# Tuning a nanobody against a Nostoc DUF2262 protein

The target is a DUF2262 domain-containing protein from an unclassified Nostoc, possibly just one domain of it.

Target sequence: MSTNDNDKVKSALDRANSVIRELKHYDKTAKKYAVEQLLKLKNETWLDEGETLTSEEFKNRMTLEGLVFFPDGEAEFYYNDGNLFFGHCILIKMDKHNCFVDASIRG

Starting nanobody, numbered sequentially along the chain: QVQLQESGGGLVQAGGSLRLSCAASGSISGLLQIGWYRQAPGKQRELVAVIEFIIMTYADSVKGRFTISRDNAKNTVYLQMDSLRPEDTAVYYCNAYKSPYDSRQYWGQGTQVTVSS

Folding the sequences together gives this model.
């Protein structure tokens, strides 16, 4: 029989609180993942000619603004981009095993 | 006392969009969690979306279509509903939970959303 959707949502909130208790770790790891996925694109495509951005400068511009936890186990980390991508949002997905698996630019 | 006022409901064709608002007033200091529930005729009320601090979560049935957000300056929580389907037809209620030490929940009066095919 299907599970009560209210219970699934509450379970997702419980997982979110677990992540919040270690938020500094997850924020740091998500930013590291974002650098791995997006820094080269930024330096090759989104900067003025002749300019490059360091990993540390990239991460310092990112500000965590939201976390979404879905009952199916997927989670999303939403970052303000600090104008890295002209005011777009940086979205980083975490799977049900707390591994980061996708980074994209949303706008 | 906390008072919640929903607005933004109405009649819309399938595939359309609506934005619901929940304005909070009164003694809103310490509101911990704000969310949206919905109830269709003959069904139990189901949780749709919740925002608490920077955390958001959604029922599976609305994932990818609905977005909850908050404007702290206006003490207002929004539910953006995109790609609406006839099964989204319900009265939508705003709910708030003030404190982990205060079991009281606060409910709005509801706003009707009707999605025609």
């Amino acid at each position: 029989m299907s599970t009560n959707d209210n219970d699934k949502v509450k379970s997702a909130l419980d997982r979110a609180n677990s992540v919040i208790r270690e938020l500094k770790h997850y924020d740091k790891t998500a930013k590291k993942y974002a650098v791995e996925q997006l820094l080269k694109l930024k330096n090759e495509t989104w900067l003025d000619e002749g300019e490059t951005l360091t990993s540390e400068e990239f991460k310092n511009r990112m500000t965590l603004e939201g976390l979404v936890f879905f009952p199916d186990g997927e989670a999303e980390f939403y970052y303000n981009d600090g104008n890295l991508f002209f005011g777009h949002c940086i979205l980083i997905k975490m799977d049900k095993h707390n591994c980061f698996v996708d980074a994209s630019i949303r706008g | 006392q906390v008072q919640l006022q929903e607005s933004g409901g109405g009649l819309v064709q399938a595939g359309g969009s609506l934005r619901l608002s929940c304005a909070a007033s009164g003694s809103i200091s310490g509101l911990l969690q704000i969310g949206w529930y919905r109830q269709a005729p003959g069904k139990q009320r189901e949780l749709v979306a919740v925002i608490e601090f920077i955390i958001m979560t959604y029922a599976d049935s609305v994932k990818g279509r609905f977005t909850i957000s908050r404007d702290n300056a206006k003490n207002t929580v929004y539910l953006q509903m995109d790609s609406l389907r006839p099964e989204d037809t319900a009265v939508y209620y705003c709910n708030a939970y003030k404190s982990p030490y205060d079991s009281r929940q606060y409910w709005g009066q509801g706003t009707q959303v009707t999605v025609s095919s």

All structures and binding effects here are computed rather than measured, and they may be mistaken.

## 1. I54L

I54L is a predicted regression from the parent, the best design so far and here the starting nanobody. The binder's I54, in CDR2, packs against L64 and L67 on a target strand and forms a backbone hydrogen bond with L67. With leucine, the complex cannot be modelled reliably, so there are no new contacts to compare. Leucine is the same size but branches farther from the backbone, which suggests that shape matters here. I54 stays.

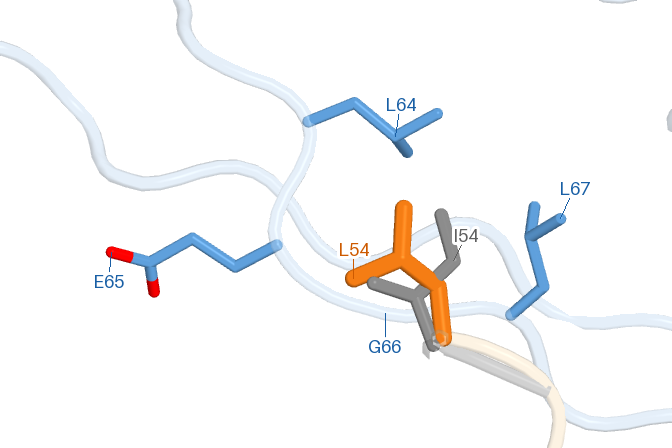
I54L near target L64, E65, G66 and L67, with the old side chain in gray, the new one in orange and target residues in blue. In every panel, a dashed line is a polar contact in that particular model; the text goes by what most predictions agree on, which may be fewer bonds.

## 2. T57V

The T57V variant is predicted to bind the target better than the parent. In CDR2, threonine touches target L13 and hydrogen-bonds to the backbone of target F69. Valine trades the hydroxyl for a methyl and packs against V9, A12 and L13 of the target helix, as well as F69. These nonpolar surroundings probably favor the methyl. Binder Y58 also gains a backbone hydrogen bond with F69, and binder I54 reaches target I20. This variant becomes the parent.

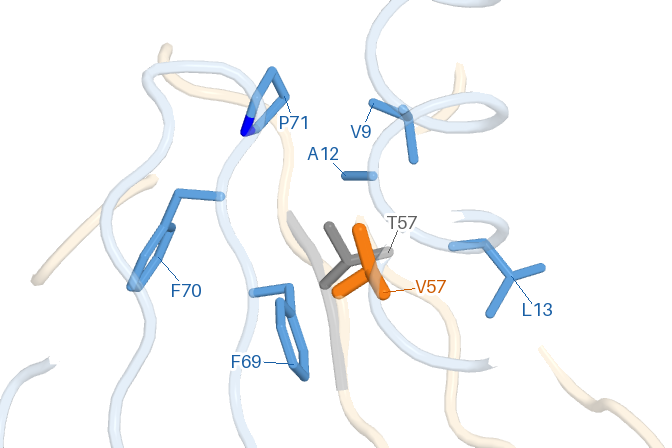
T57V beside target V9, A12, L13 and F69.

## 3. M56I

Our model estimates that M56I diminishes binding. In CDR2, methionine lies against target G66 and V68, while its backbone hydrogen-bonds with target L67 and F69. Isoleucine keeps those bonds and the V68 contact but no longer reaches G66. A flexible, unbranched side chain may settle along the target strand more easily. M56 is retained.

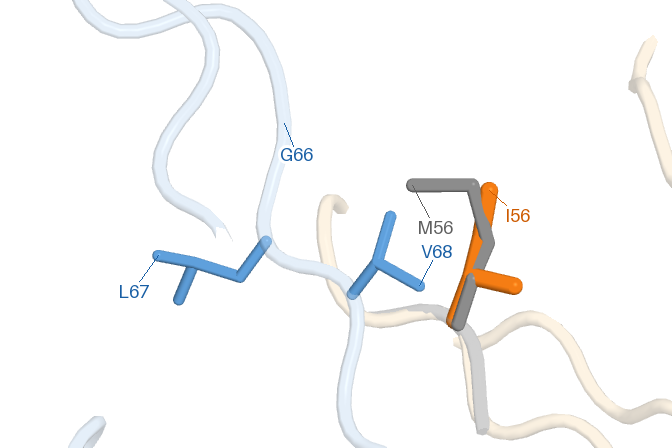
M56I next to target G66, L67 and V68.

## 4. I55W

I55W is a large predicted step back from the parent. The CDR2 isoleucine rests on A16 and I20 of the target helix, whereas the tryptophan variant has no dependable modelled pose. The indole ring is plausibly too bulky to fit without disturbing its neighbors. The parent is unchanged.

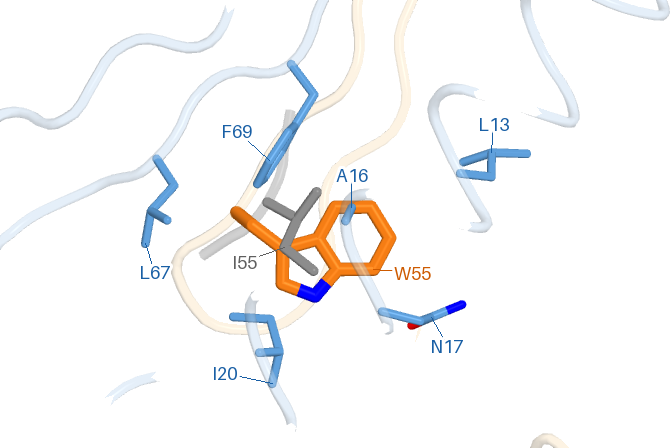
I55W among target L13, A16, I20, L67 and F69.

## 5. I54V

The I54V variant is expected to be a far worse binder than the parent. I54 now contacts target I20, E65 and L67 and keeps its backbone bond to L67. Valine, one carbon shorter, leaves the binder's placement uncertain. Since leucine also fares poorly, the site seems to need both the reach and the branching of isoleucine. I54 stays.

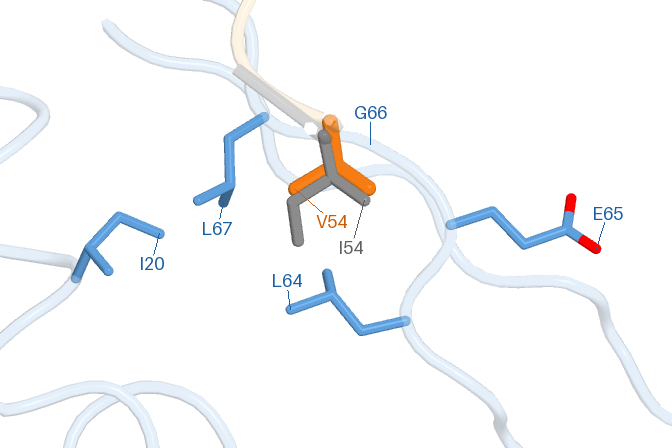
I54V with target I20, L64, E65 and L67.

## 6. Y58M

Our model estimates that Y58M leaves binding about the same. Like the CDR2 tyrosine, methionine packs against target V68 and F70 and keeps the backbone bond to F69, so an aromatic ring appears unnecessary.

Elsewhere, binder I55 gains contact with target F69. Binder L47 loses its hydrogen bond to target N6, and binder I54 and V57 lose touch with target I20 and V9, respectively. With no net advantage, the mutation is not kept.

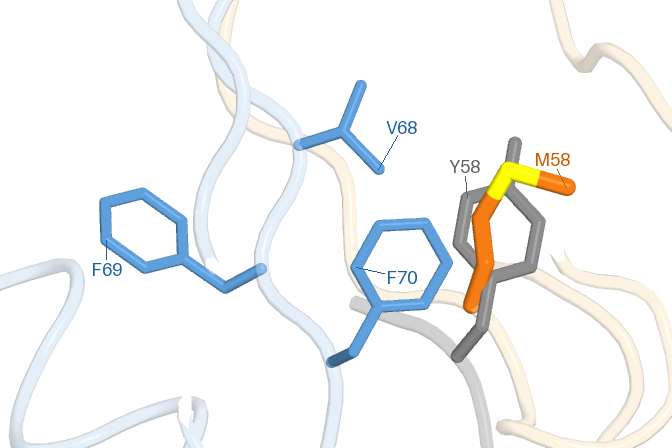
Y58M alongside target V68, F69 and F70.

## 7. S103P

S103P is a predicted improvement on the parent. Neither serine nor proline at this CDR3 position makes lasting contact with the target, so contacts do not explain the gain. Proline restricts the backbone and might steady the loop, but that is conjecture. The parent now carries T57V+S103P.

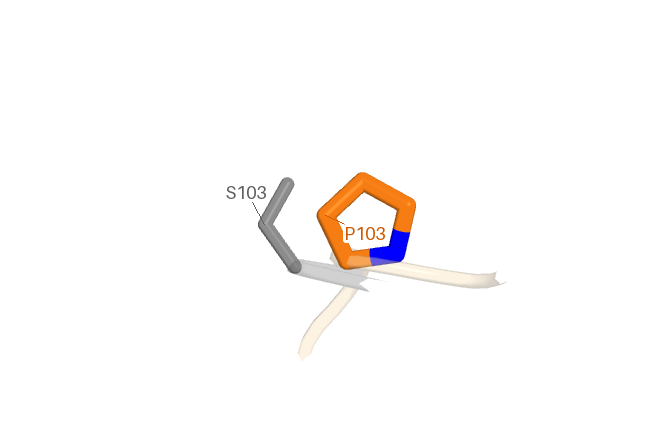
S103P, with no target residue close enough to be drawn.

## 8. E52L

The E52L variant is predicted to bind much more weakly than the parent. The CDR2 glutamate only grazes target L13 and N17, and leucine makes no stable target contact. Binder I54 and I55 pick up target E65 and F69, respectively, but I54 loses target I20, and binder V57 loses target V9 and A12. A branched, nonpolar group beside the polar N17 may unsettle the way CDR2 sits on the helix. The mutation is dropped.

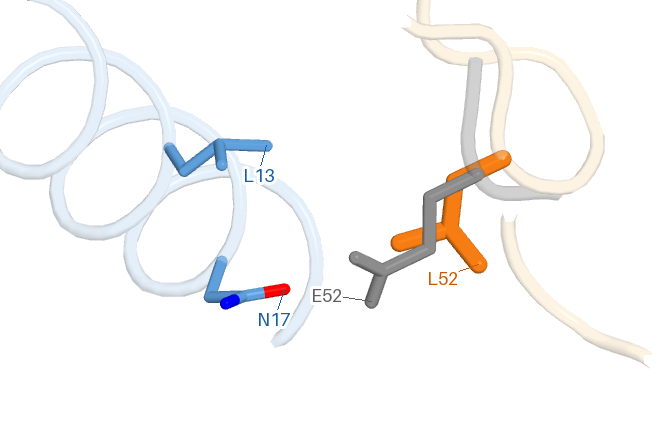
E52L near target L13 and N17.

## 9. E52Q

Our model estimates that E52Q boosts binding. Where glutamate merely brushes target L13 and N17, glutamine forms a hydrogen bond with N17. Binder I54 also gains contact with target E65. Glutamine keeps the length and polarity of glutamate, sheds the charge and can donate hydrogen bonds as well as accept them. That probably makes it a better partner for asparagine than either glutamate or leucine. The parent becomes T57V+S103P+E52Q.

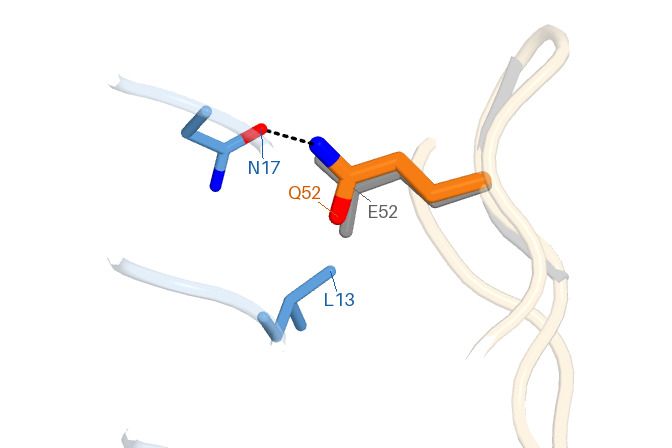
E52Q facing target L13 and N17.

## 10. L32Y

L32Y is a predicted step up from the parent. This CDR1 leucine has no persistent contact with the target, while the longer tyrosine just reaches target N17. Its polar tip may suit that neighbor, though so light a touch hardly explains the gain by itself. The parent is now T57V+S103P+E52Q+L32Y.

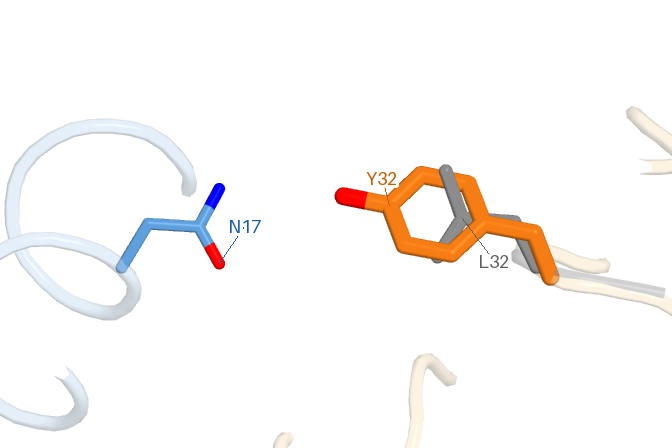
L32Y near target N17.

## 11. Q105E

The Q105E variant is expected to bind about as well as the parent. Neither side chain at this CDR3 position engages the target steadily, so the added negative charge probably has nothing there to attract or repel. Q105 is retained.

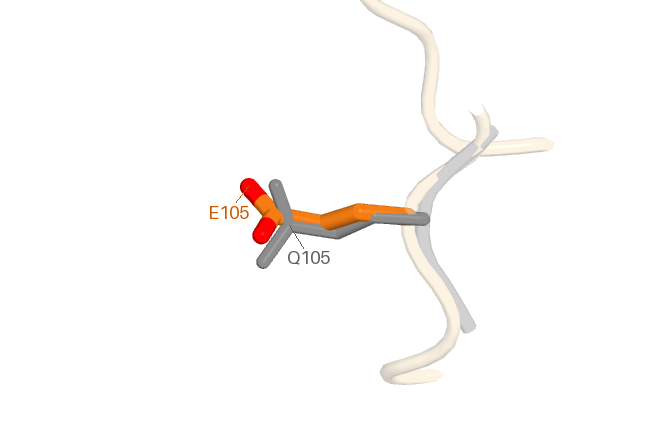
Q105E, with no target residue near enough to be shown.

## 12. Y58D

Our model estimates that Y58D sharply diminishes binding. Tyrosine covers target V68 and F70 and holds a backbone bond to F69, but with aspartate no trustworthy pose emerges. A short, charged side chain is likely a poor match for this nonpolar patch, which the long, hydrophobic methionine can still cover. Y58 stays.

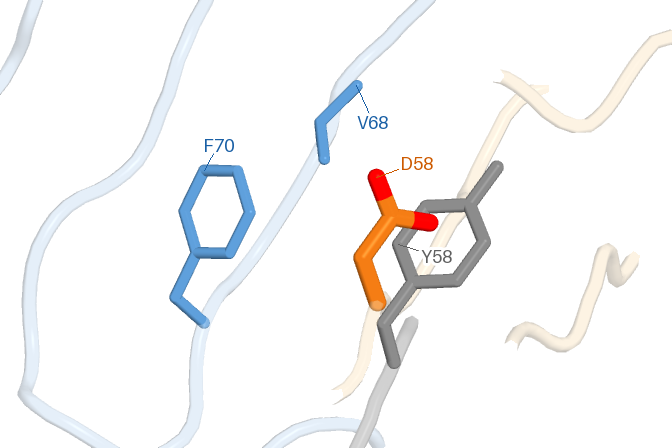
Y58D beside target V68 and F70.

## 13. Y97I

Y97I brings essentially no predicted change from the parent. This CDR3 position has no consistent target contact as either tyrosine or isoleucine. The binder's framework residue L47 stops packing against target N6 and K10, apparently at little cost. The mutation is not carried forward.

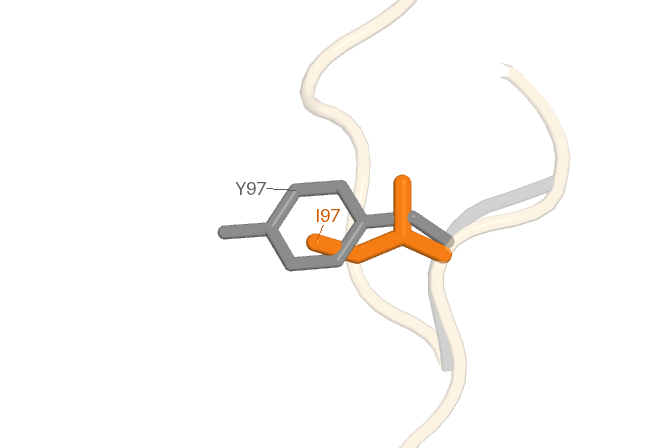
Y97I, with no target residue within drawing range.

## 14. V57L

The V57L variant is predicted to be a far weaker binder than the parent. Valine fits against target V9, A12, L13 and F69, and leucine keeps all of these except V9. Binder I55 gains target F69, but binder R45 and L47 lose their backbone hydrogen bonds to target N6, and L47 no longer packs on it.

The larger side chain may push the framework away from the start of the helix. Taken with T57V, this suggests a pocket that favors a side chain both nonpolar and small. V57 stays.

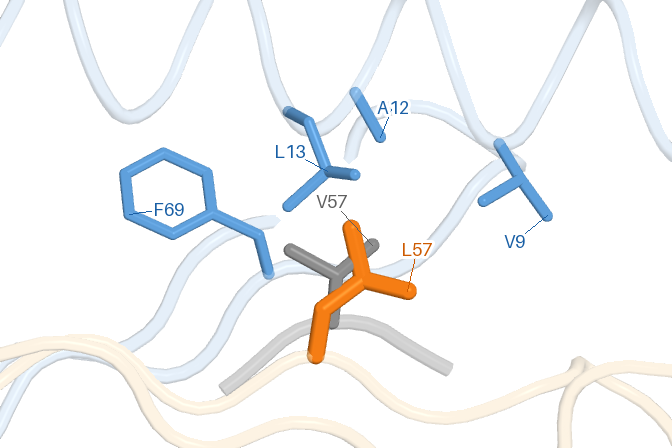
V57L among target V9, A12, L13 and F69.

## 15. Y58F

Our model estimates that Y58F makes no real difference to binding. Phenylalanine preserves the packing on target V68 and F70 and the backbone bond to F69. The tyrosine hydroxyl therefore looks dispensable, and the variants at this position together point to a need for sizable hydrophobic cover. The parent keeps Y58.

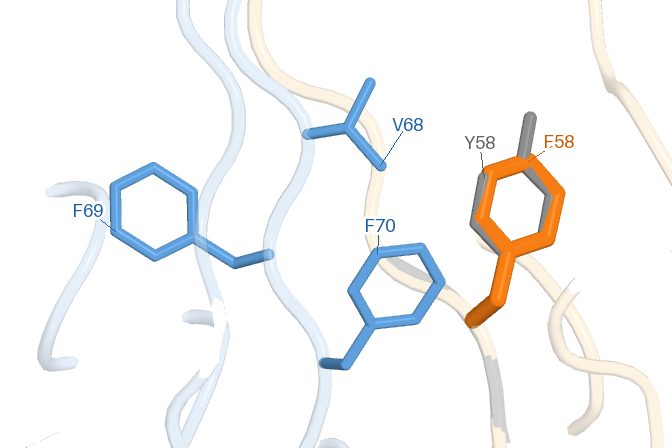
Y58F against target V68, F69 and F70.

## 16. M56F

M56F is a predicted regression from the parent. In this background, methionine and phenylalanine both pack on target V68 and make backbone bonds to L67 and F69, so the differences lie elsewhere. Binder D60 gains contact with target D72, while binder L47 loses its packing on target N6 and K10, and binder F53 loses target I20.

Y97I loses the same L47 contacts with little effect, so they are unlikely to be the whole cause. As with isoleucine, a stiffer side chain may adapt to the strand less well than methionine. M56 stays.

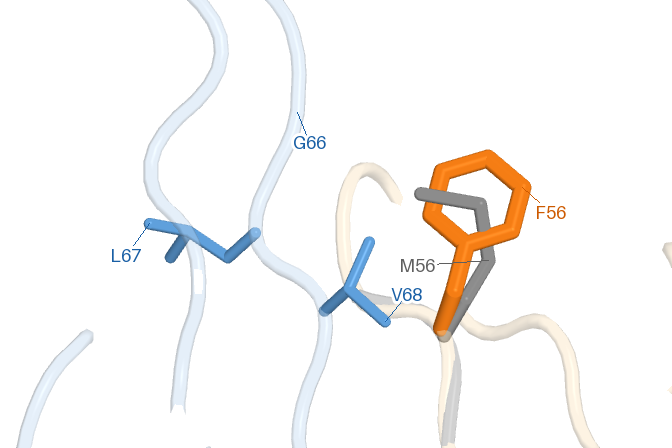
M56F next to target G66, L67 and V68.

## 17. V50W

The V50W variant is expected to bind far less well than the parent. This CDR2 valine lightly touches target V9 and L13. Tryptophan packs against L13, but binder R45 and L47 lose their backbone hydrogen bonds to target N6, along with L47's packing there. The same losses accompany V57L, suggesting again that extra bulk against the helix props the framework away from it. V50 is retained.

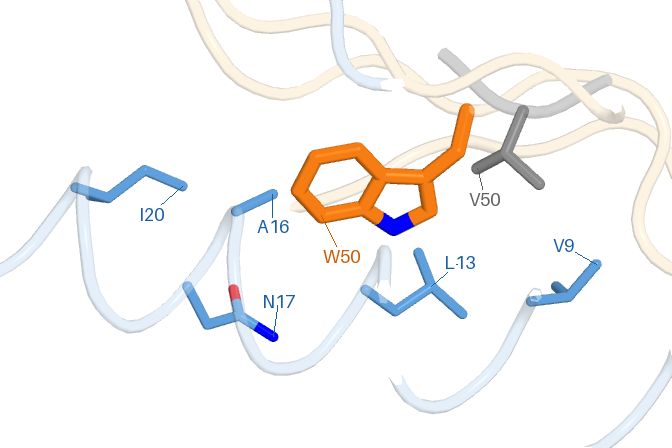
V50W beside target V9, L13, A16 and N17.

## 18. I55W

Our model estimates that I55W, now on the T57V+S103P+E52Q+L32Y parent, greatly diminishes binding. This time there is a pose to inspect. Isoleucine contacts target A16 and I20, and tryptophan extends this to L13, L67 and F69. Binder V50 also packs on target L13.

However, binder Q52 loses its hydrogen bond to target N17, and binder L47 loses its packing on target N6 and K10. The ring seems to win its extra contacts by displacing other parts of the interface, which fits its poor showing on the earlier parent. I55 stays.

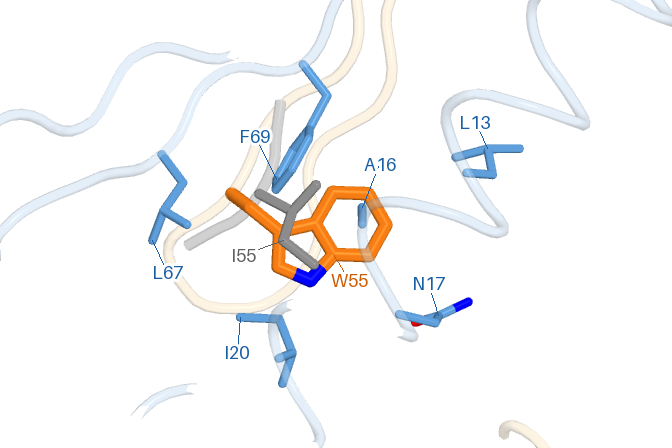
I55W with target L13, A16, I20, L67 and F69.

## The resulting design

The best design overall is T57V+S103P+E52Q+L32Y. It is predicted to bind far better than the starting nanobody, and its interface is modelled with confidence.

Final sequence: QVQLQESGGGLVQAGGSLRLSCAASGSISGLYQIGWYRQAPGKQRELVAVIQFIIMVYADSVKGRFTISRDNAKNTVYLQMDSLRPEDTAVYYCNAYKSPYDPRQYWGQGTQVTVSS

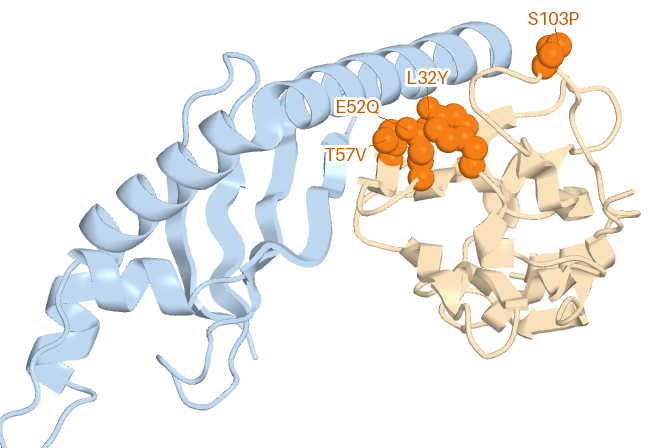
The whole final complex, with the target in pale blue, the binder in pale orange and the side chains changed by L32Y, E52Q, T57V and S103P as orange spheres.

## What this target wants

The predictions favor a binder whose CDR2 pairs with the target strand, through backbone hydrogen bonds from binder I54, M56 and Y58 to target L67 and F69, while its side chains fit closely against strand and helix. Binder positions 54 and 55 do best with isoleucine, 56 with flexible methionine, and 50 and 57 with compact valine. Position 58 needs a large hydrophobic side chain over target V68 and F70, and tyrosine, phenylalanine and methionine all serve. Position 52 favors a neutral amide that can hydrogen-bond to target N17. Y32 and P103 are also favored, for less clear reasons.

The framework supports this core in the modelled complex. Binder R45 and L47 hydrogen-bond to target N6, binder D60 rests on target P71, and binder K63 forms salt bridges with target D72 and E74.

The predictions argue against extra bulk at binder positions 50, 55 and 57, reshaping 54 or 56, leucine at 52 and aspartate at 58. Above all, they favor a snug fit over a larger side chain whose new contacts come at its neighbors' expense.